# Editing a minibinder against an Archangium ester cyclase

A lone tryptophan sits among methionines, leucines and prolines on an ester cyclase from Archangium. This largely hydrophobic patch of helices and loops was the site for an 85-residue minibinder.

Target sequence: MDATTARQFYQDYVDTIYHERKVEELGRFFAESLVPHPALPAGLEPGLKGMKVVAASWMQAFTSMRFTVDSFVFQNDIIAPRLTISAVHSGDFMGLRASGQRVNFIAHPHYRLEHHKIAEFWDLPDVMTLLQQIGVMPAPSQSPNNRLETVADRCEPSLRAA

Starting binder: SRELDIDTMISVLKFILYNQGKDLTEEQREIIKNVLEQVEEEYGIEFDSEQFPEILEIMIEYLENDESAEELLEKIRKLIDKYKQ

In silico complex, binder last:
Amino acid sequence: MDATTARQFYQDYVDTIYHERKVEELGRFFAESLVPHPALPAGLEPGLKGMKVVAASWMQAFTSMRFTVDSFVFQNDIIAPRLTISAVHSGDFMGLRASGQRVNFIAHPHYRLEHHKIAEFWDLPDVMTLLQQIGVMPAPSQSPNNRLETVADRCEPSLRAA
Amino acid sequence: SRELDIDTMISVLKFILYNQGKDLTEEQREIIKNVLEQVEEEYGIEFDSEQFPEILEIMIEYLENDESAEELLEKIRKLIDKYKQ
């Protein structure tokens, strides 16, 4: 598969699965014996069958999904995009109650192709930003010793008279 | 600072472990829940979002180092003592 074909394959995967929400069509893009990283949760069937359950869980919890491919690298049968993912946290997910919050975060997944399908997959979403945006983790606070001053910290006393 | 309920804190822990390819057993979940509830009752408090990153670190250490429930409890107590000063 050349780079142009790989880019189209990846766009078709994103459009079909995430934008059109056709999880049942994962087998068009992923091999039956798919090896995911991290490993699928205990108790799920290995490979594509278990991956369909995981993907369905994500898509049930997150709606209005948009994957933007900000950059795309293809070499040695490896697809490595930089993604911006936006969605709405509209369903319960792994015990986290739907927050109704819009999320926007980056992911750097890697996919190894074999026989024109994804045979191995490394997922790497920005989990901490996601958790912060849905309101279950605080935004990073500056350490007392290395704190960058905010605009409010530099305000002149005259601004506080309001 | 926002108050966080214990079930949410445990769910975040589960989510983080899941993204590392790890599970939280039912026994581990119950021990952690009981320890957090005991500290809230003992101190008459509800945990808040500013405390949660350090609480999370303590929970992860408990799991990774195969610590006792008493060690977990003592670490959470020390953290809350620090915030009350």

A script chose the edits, applying each set to the best design so far. All structures and outcomes here were computed, and none was measured. Edited positions always belong to the binder, which initially met the target through helices 1 and 3.

## 1. F15Y and G21M

Phe15, in helix 1, nestled among the target's Trp58, Phe93, Met94, Val127, Leu130 and Leu131, while loop residue Gly21 grazed target Pro38. Predicted affinity fell sharply, and the variant could not be placed reliably. Burying a hydroxyl in that greasy pocket may have been costly, though losing the flexible glycine could also have mattered.

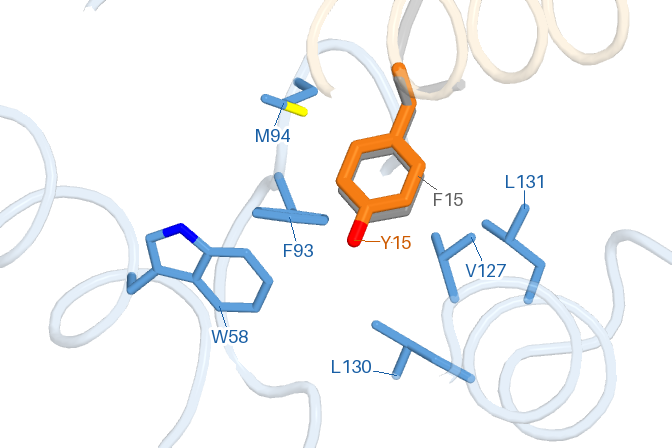
F15Y, with the old side chain in gray, the new in orange, and target residues including Trp58, Phe93 and Met94 in blue. Each close-up shows one of several predicted models, with close polar atoms joined by dashes; the text goes by what most predictions agree on, which may be fewer bonds.

## 2. F15K

This variant changed only Phe15, the pocket's occupant. The calculation strongly disfavored it and found no dependable binding position. Lysine probably could not replace the ring's packing, and its charge would have had no partner there.

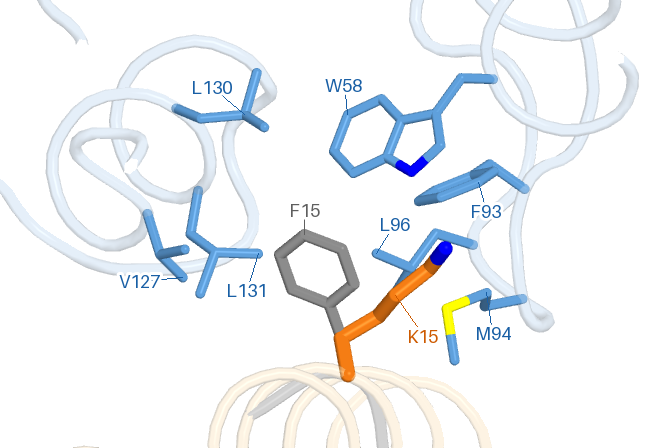
F15K, overlaid on the earlier pose, with target Trp58, Phe93 and Leu130.

## 3. I16M and L56F

Ile16 in helix 1 rested on target Leu131, and Leu56 in helix 3 on target Met137. The modelled interface deteriorated. Met16 reached target Val127 as well as Leu131, but Phe56 made no lasting contact. The binder shifted, and its Ser11 lost a hydrogen bond to the backbone of target Gly95. Either replacement may have fitted poorly.

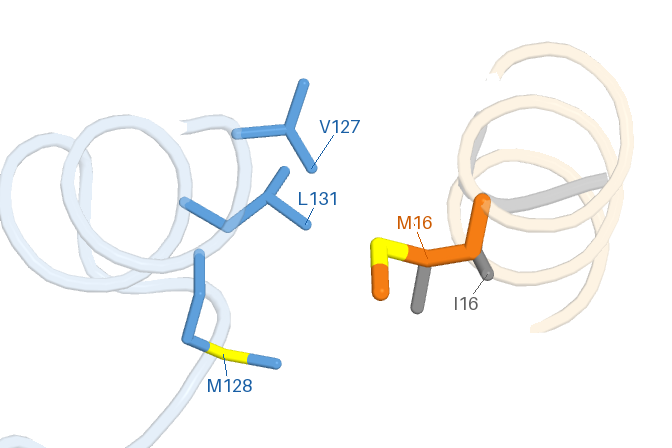
I16M beside target Val127, Met128 and Leu131.

## 4. S11M and F15E

Besides forming that hydrogen bond, Ser11 in helix 1 lay against target Gly95 and Leu96, a turn from Phe15 in its pocket. Predicted affinity was far lower, with no credible docked arrangement. A carboxylate in the pocket was a likely problem, although the edits were not separated.

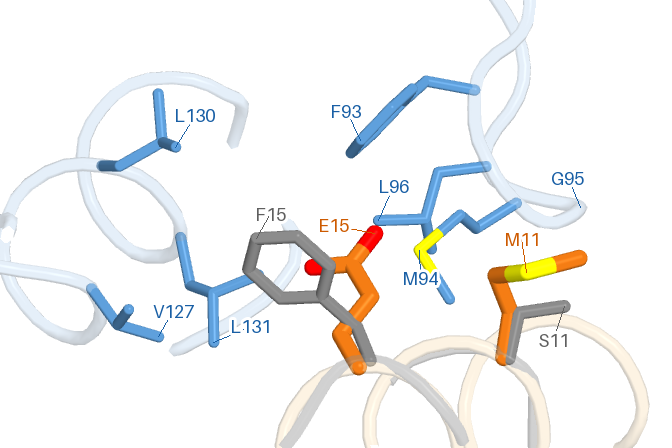
S11M and F15E, overlaid on the earlier pose, with target Phe93, Gly95 and Leu96.

## 5. S11V and D23E

Ser11 bonded to target Gly95, whereas loop residue Asp23 only brushed target Ala42. The pair was heavily disfavored by the calculation, leaving the binder's placement uncertain. Valine's branched, nonpolar side chain may have suited the target's backbone poorly, but a role for Glu23 could not be excluded.

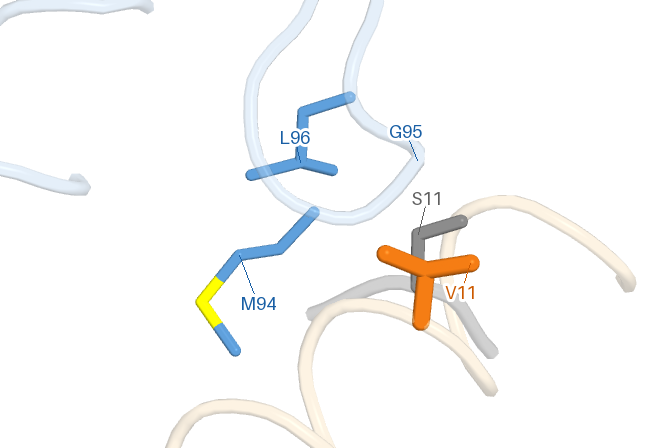
S11V next to target Met94, Gly95 and Leu96.

## 6. T8E and L24M

Thr8 in helix 1 touched target Val136, and loop residue Leu24 had no regular target partner. Predicted affinity rose, and both edits were carried forward.

Glu8 lay against target Leu96 and formed a salt bridge with target Arg97, a plausible source of the gain, though it was not tested alone. Met24 stayed off the interface. As the binder shifted, its Ser11 switched backbone partners from Gly95 to Met94, and its Arg2 approached Arg97.

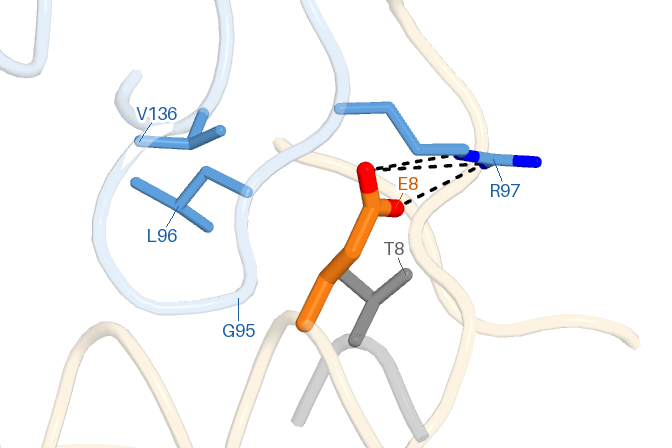
T8E with target Leu96, Arg97 and Val136.

## 7. L4A and F15A

Leu4, in the N-terminal loop, leaned on target Val136, and Phe15 still filled the pocket. With both trimmed, predicted affinity fell far below that of the best design so far. The binder moved, Ala4 lost contact, and Ala15 kept only target Met94. Lost hydrophobic packing at either or both positions was the likely cause.

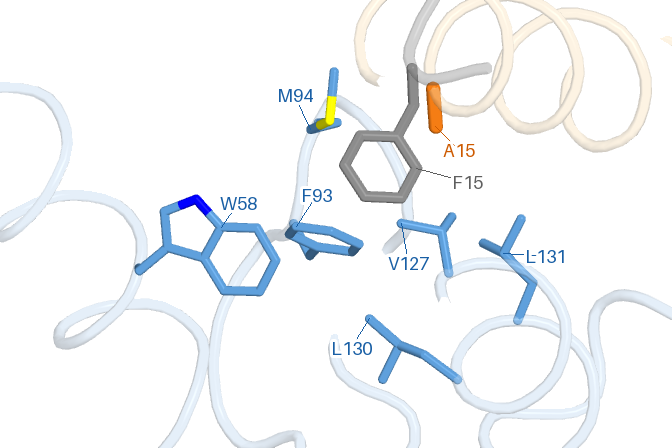
F15A with target Trp58, Met94 and Leu131.

## 8. E8R

This edit reversed the charge of Glu8, the partner of target Leu96 and Arg97. The modelled interface deteriorated badly. In a shifted pose, Arg8 merely skimmed target Leu96 and Val136, and the salt bridge was gone. Together with the earlier threonine, this suggested that Arg97 preferred an acidic neighbor at this position.

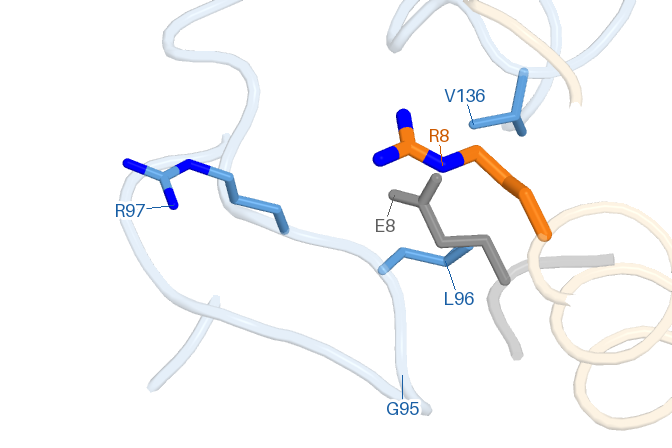
E8R near target Leu96, Arg97 and Val136.

## 9. S49P

Ser49, in helix 3, made glancing contact with the target loop from Gly135 to Pro138. The calculation favored proline, and this variant became the best design so far.

Pro49 itself only grazed Pro138. Elsewhere, binder Ser1 settled against target Met137 and Pro138, and binder Arg2 gained a backbone-to-backbone hydrogen bond with Gly135. Proline's rigidity may have helped indirectly, since its own contacts did not explain the gain.

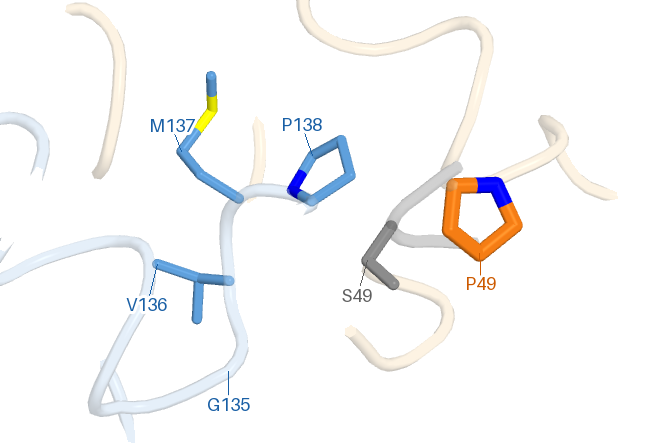
S49P alongside target Gly135, Val136, Met137 and Pro138.

## 10. D5S and P53H

Loop residue Asp5 had no stable target contact, while Pro53 in helix 3 sat against target Met137 and Pro138. Predicted affinity was lower for this variant. His53 kept both partners, but the newly gained contacts of binder Ser1 and Arg2 disappeared. Either edit might have unsettled the N-terminus.

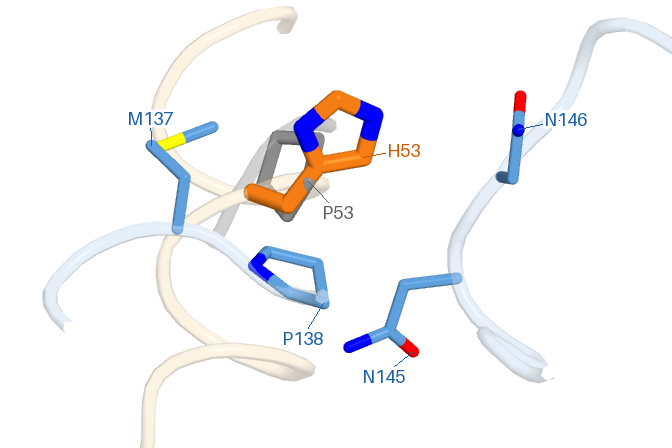
P53H with target Met137 and Pro138.

## 11. R2K

Arg2, in the N-terminal loop, lay against target Arg97 despite their like charges, and its backbone bonded to target Gly135. Predicted affinity fell steeply. Lys2 held no consistent contact, and binder Ser1 also let go. Arginine's flat guanidinium group can stack on another arginine, which may explain why keeping the charge was insufficient.

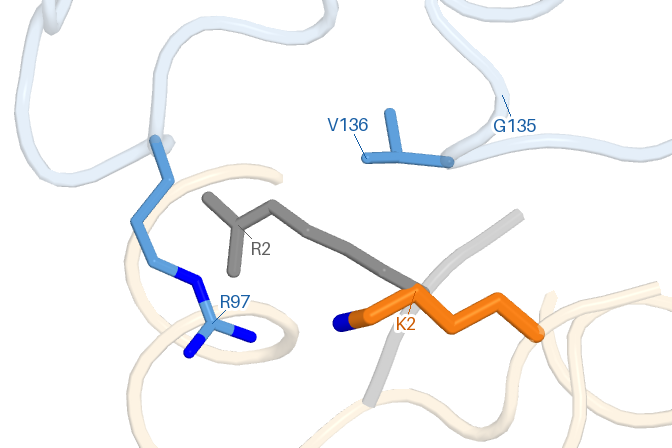
R2K with target Arg97, Gly135 and Val136.

## 12. V12A

Val12 in helix 1 touched both Leu96 and Val136 of the target. Alanine was disfavored by the calculation. It scarcely reached either residue, the binder shifted, and the Ser1 packing and the bond to target Gly135 were lost. Valine's bulk probably helped span the two target loops.

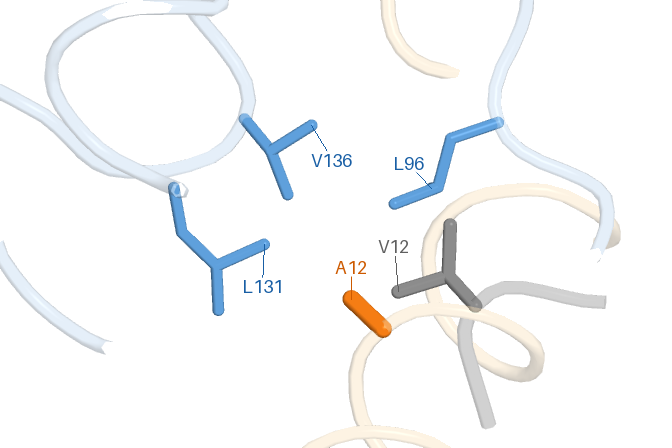
V12A with target Leu96, Leu131 and Val136.

## 13. D23Q

By now, Asp23 had no persistent contact from its loop. Predicted affinity was essentially unchanged, and the edit was not kept. Gln23 lightly touched target Leu40 and Ala42, apparently too little to matter.

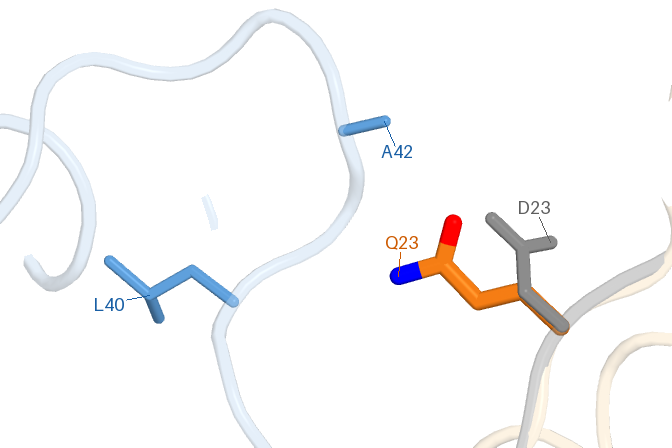
D23Q near target Leu40 and Ala42.

## 14. E54D and E57P

Neither Glu54 nor Glu57, both in helix 3, steadily engaged the target. The modelled interface deteriorated greatly. The replacements also stayed clear, but the binder moved, and its Ser1 and Phe52 came away from target Met137. Proline within a helix breaks backbone hydrogen bonding, and aspartate forms helices less readily than glutamate, so either may have distorted helix 3.

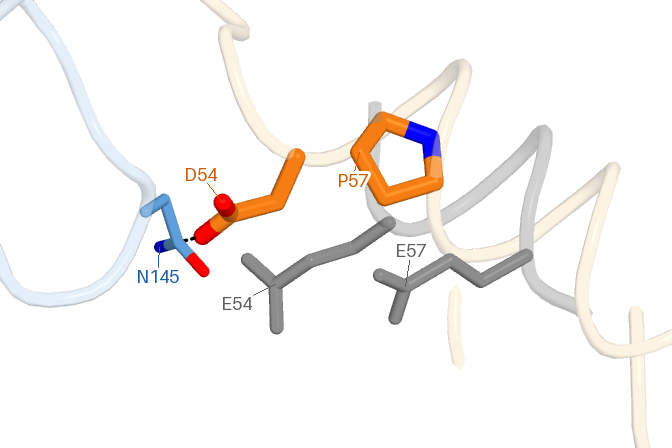
E54D and E57P with target Asn145.

## 15. F15L and E64I

Phe15 contacted the whole pocket, while Glu64 in helix 3 lay outside the interface. This variant's predicted affinity was much lower. Leu15 retained target Phe93, Val127 and Leu131 but missed Trp58, Met94 and Leu130. Hydrophobicity without the ring's size and shape seemed inadequate, although Ile64 may have contributed.

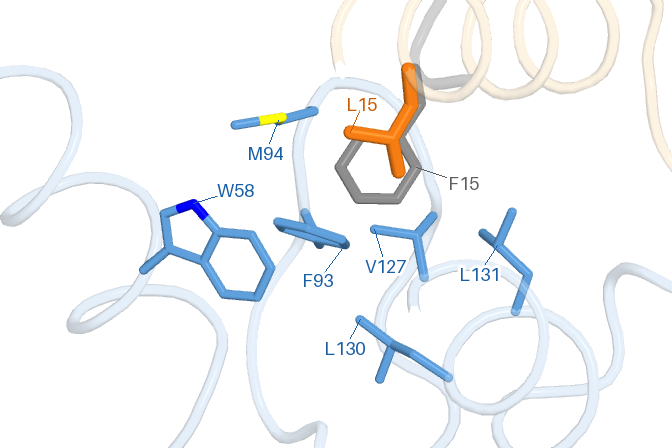
F15L with target Trp58, Phe93, Val127 and Leu131.

## 16. S11N and P53H

Ser11 rested on target Gly95 and Leu96, and Pro53 on target Met137 and Pro138. Predicted affinity fell. Asn11 only brushed target Met94 and Gly95, while His53 kept proline's partners. The same N-terminal contacts vanished as in variant 10, hinting that the shared histidine was involved.

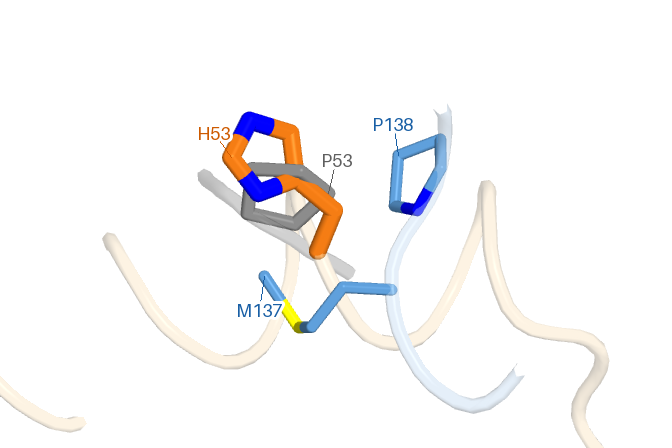
P53H beside target Met137 and Pro138.

## What this target wants from a binder

The best design overall was variant 9, carrying T8E, L24M and S49P. Its interface was confidently modelled, and its predicted affinity was far higher than the starting design's.

Final binder: SRELDIDEMISVLKFILYNQGKDMTEEQREIIKNVLEQVEEEYGIEFDPEQFPEILEIMIEYLENDESAEELLEKIRKLIDKYKQ

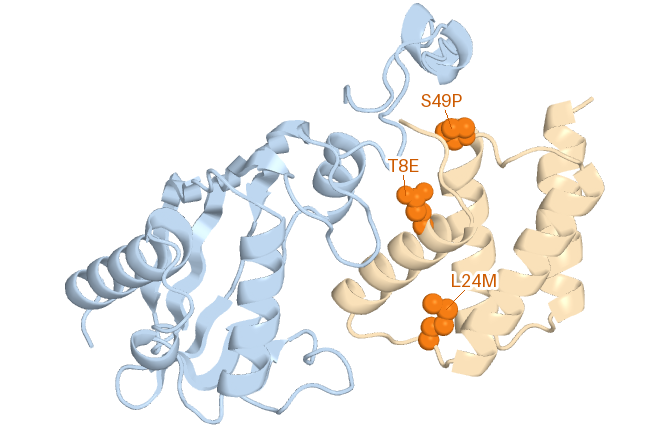
The final complex, with the target in pale blue, the binder in pale orange and the changed side chains as orange spheres.

The predictions favored phenylalanine at binder position 15, filling the pocket at target Trp58. Every variant that replaced it fared far worse, though only lysine was tried alone. Around it, the favored helix 1 had a small serine at 11, hydrophobic valine and isoleucine at 12 and 16, and an acid at 8 facing target Arg97.

Against the target loop around Met137, the calculations favored a design with hydrophobic Phe52, Pro53 and Leu56, supported by Pro49 and an N-terminus carrying Arg2. They argued against charge in the pocket, a positive residue at 8, lysine at 2 and a smaller side chain at 12. Less certainly, since the evidence came from paired edits, they also disfavored extra bulk at 11, histidine at 53 and helix-weakening residues within helix 3.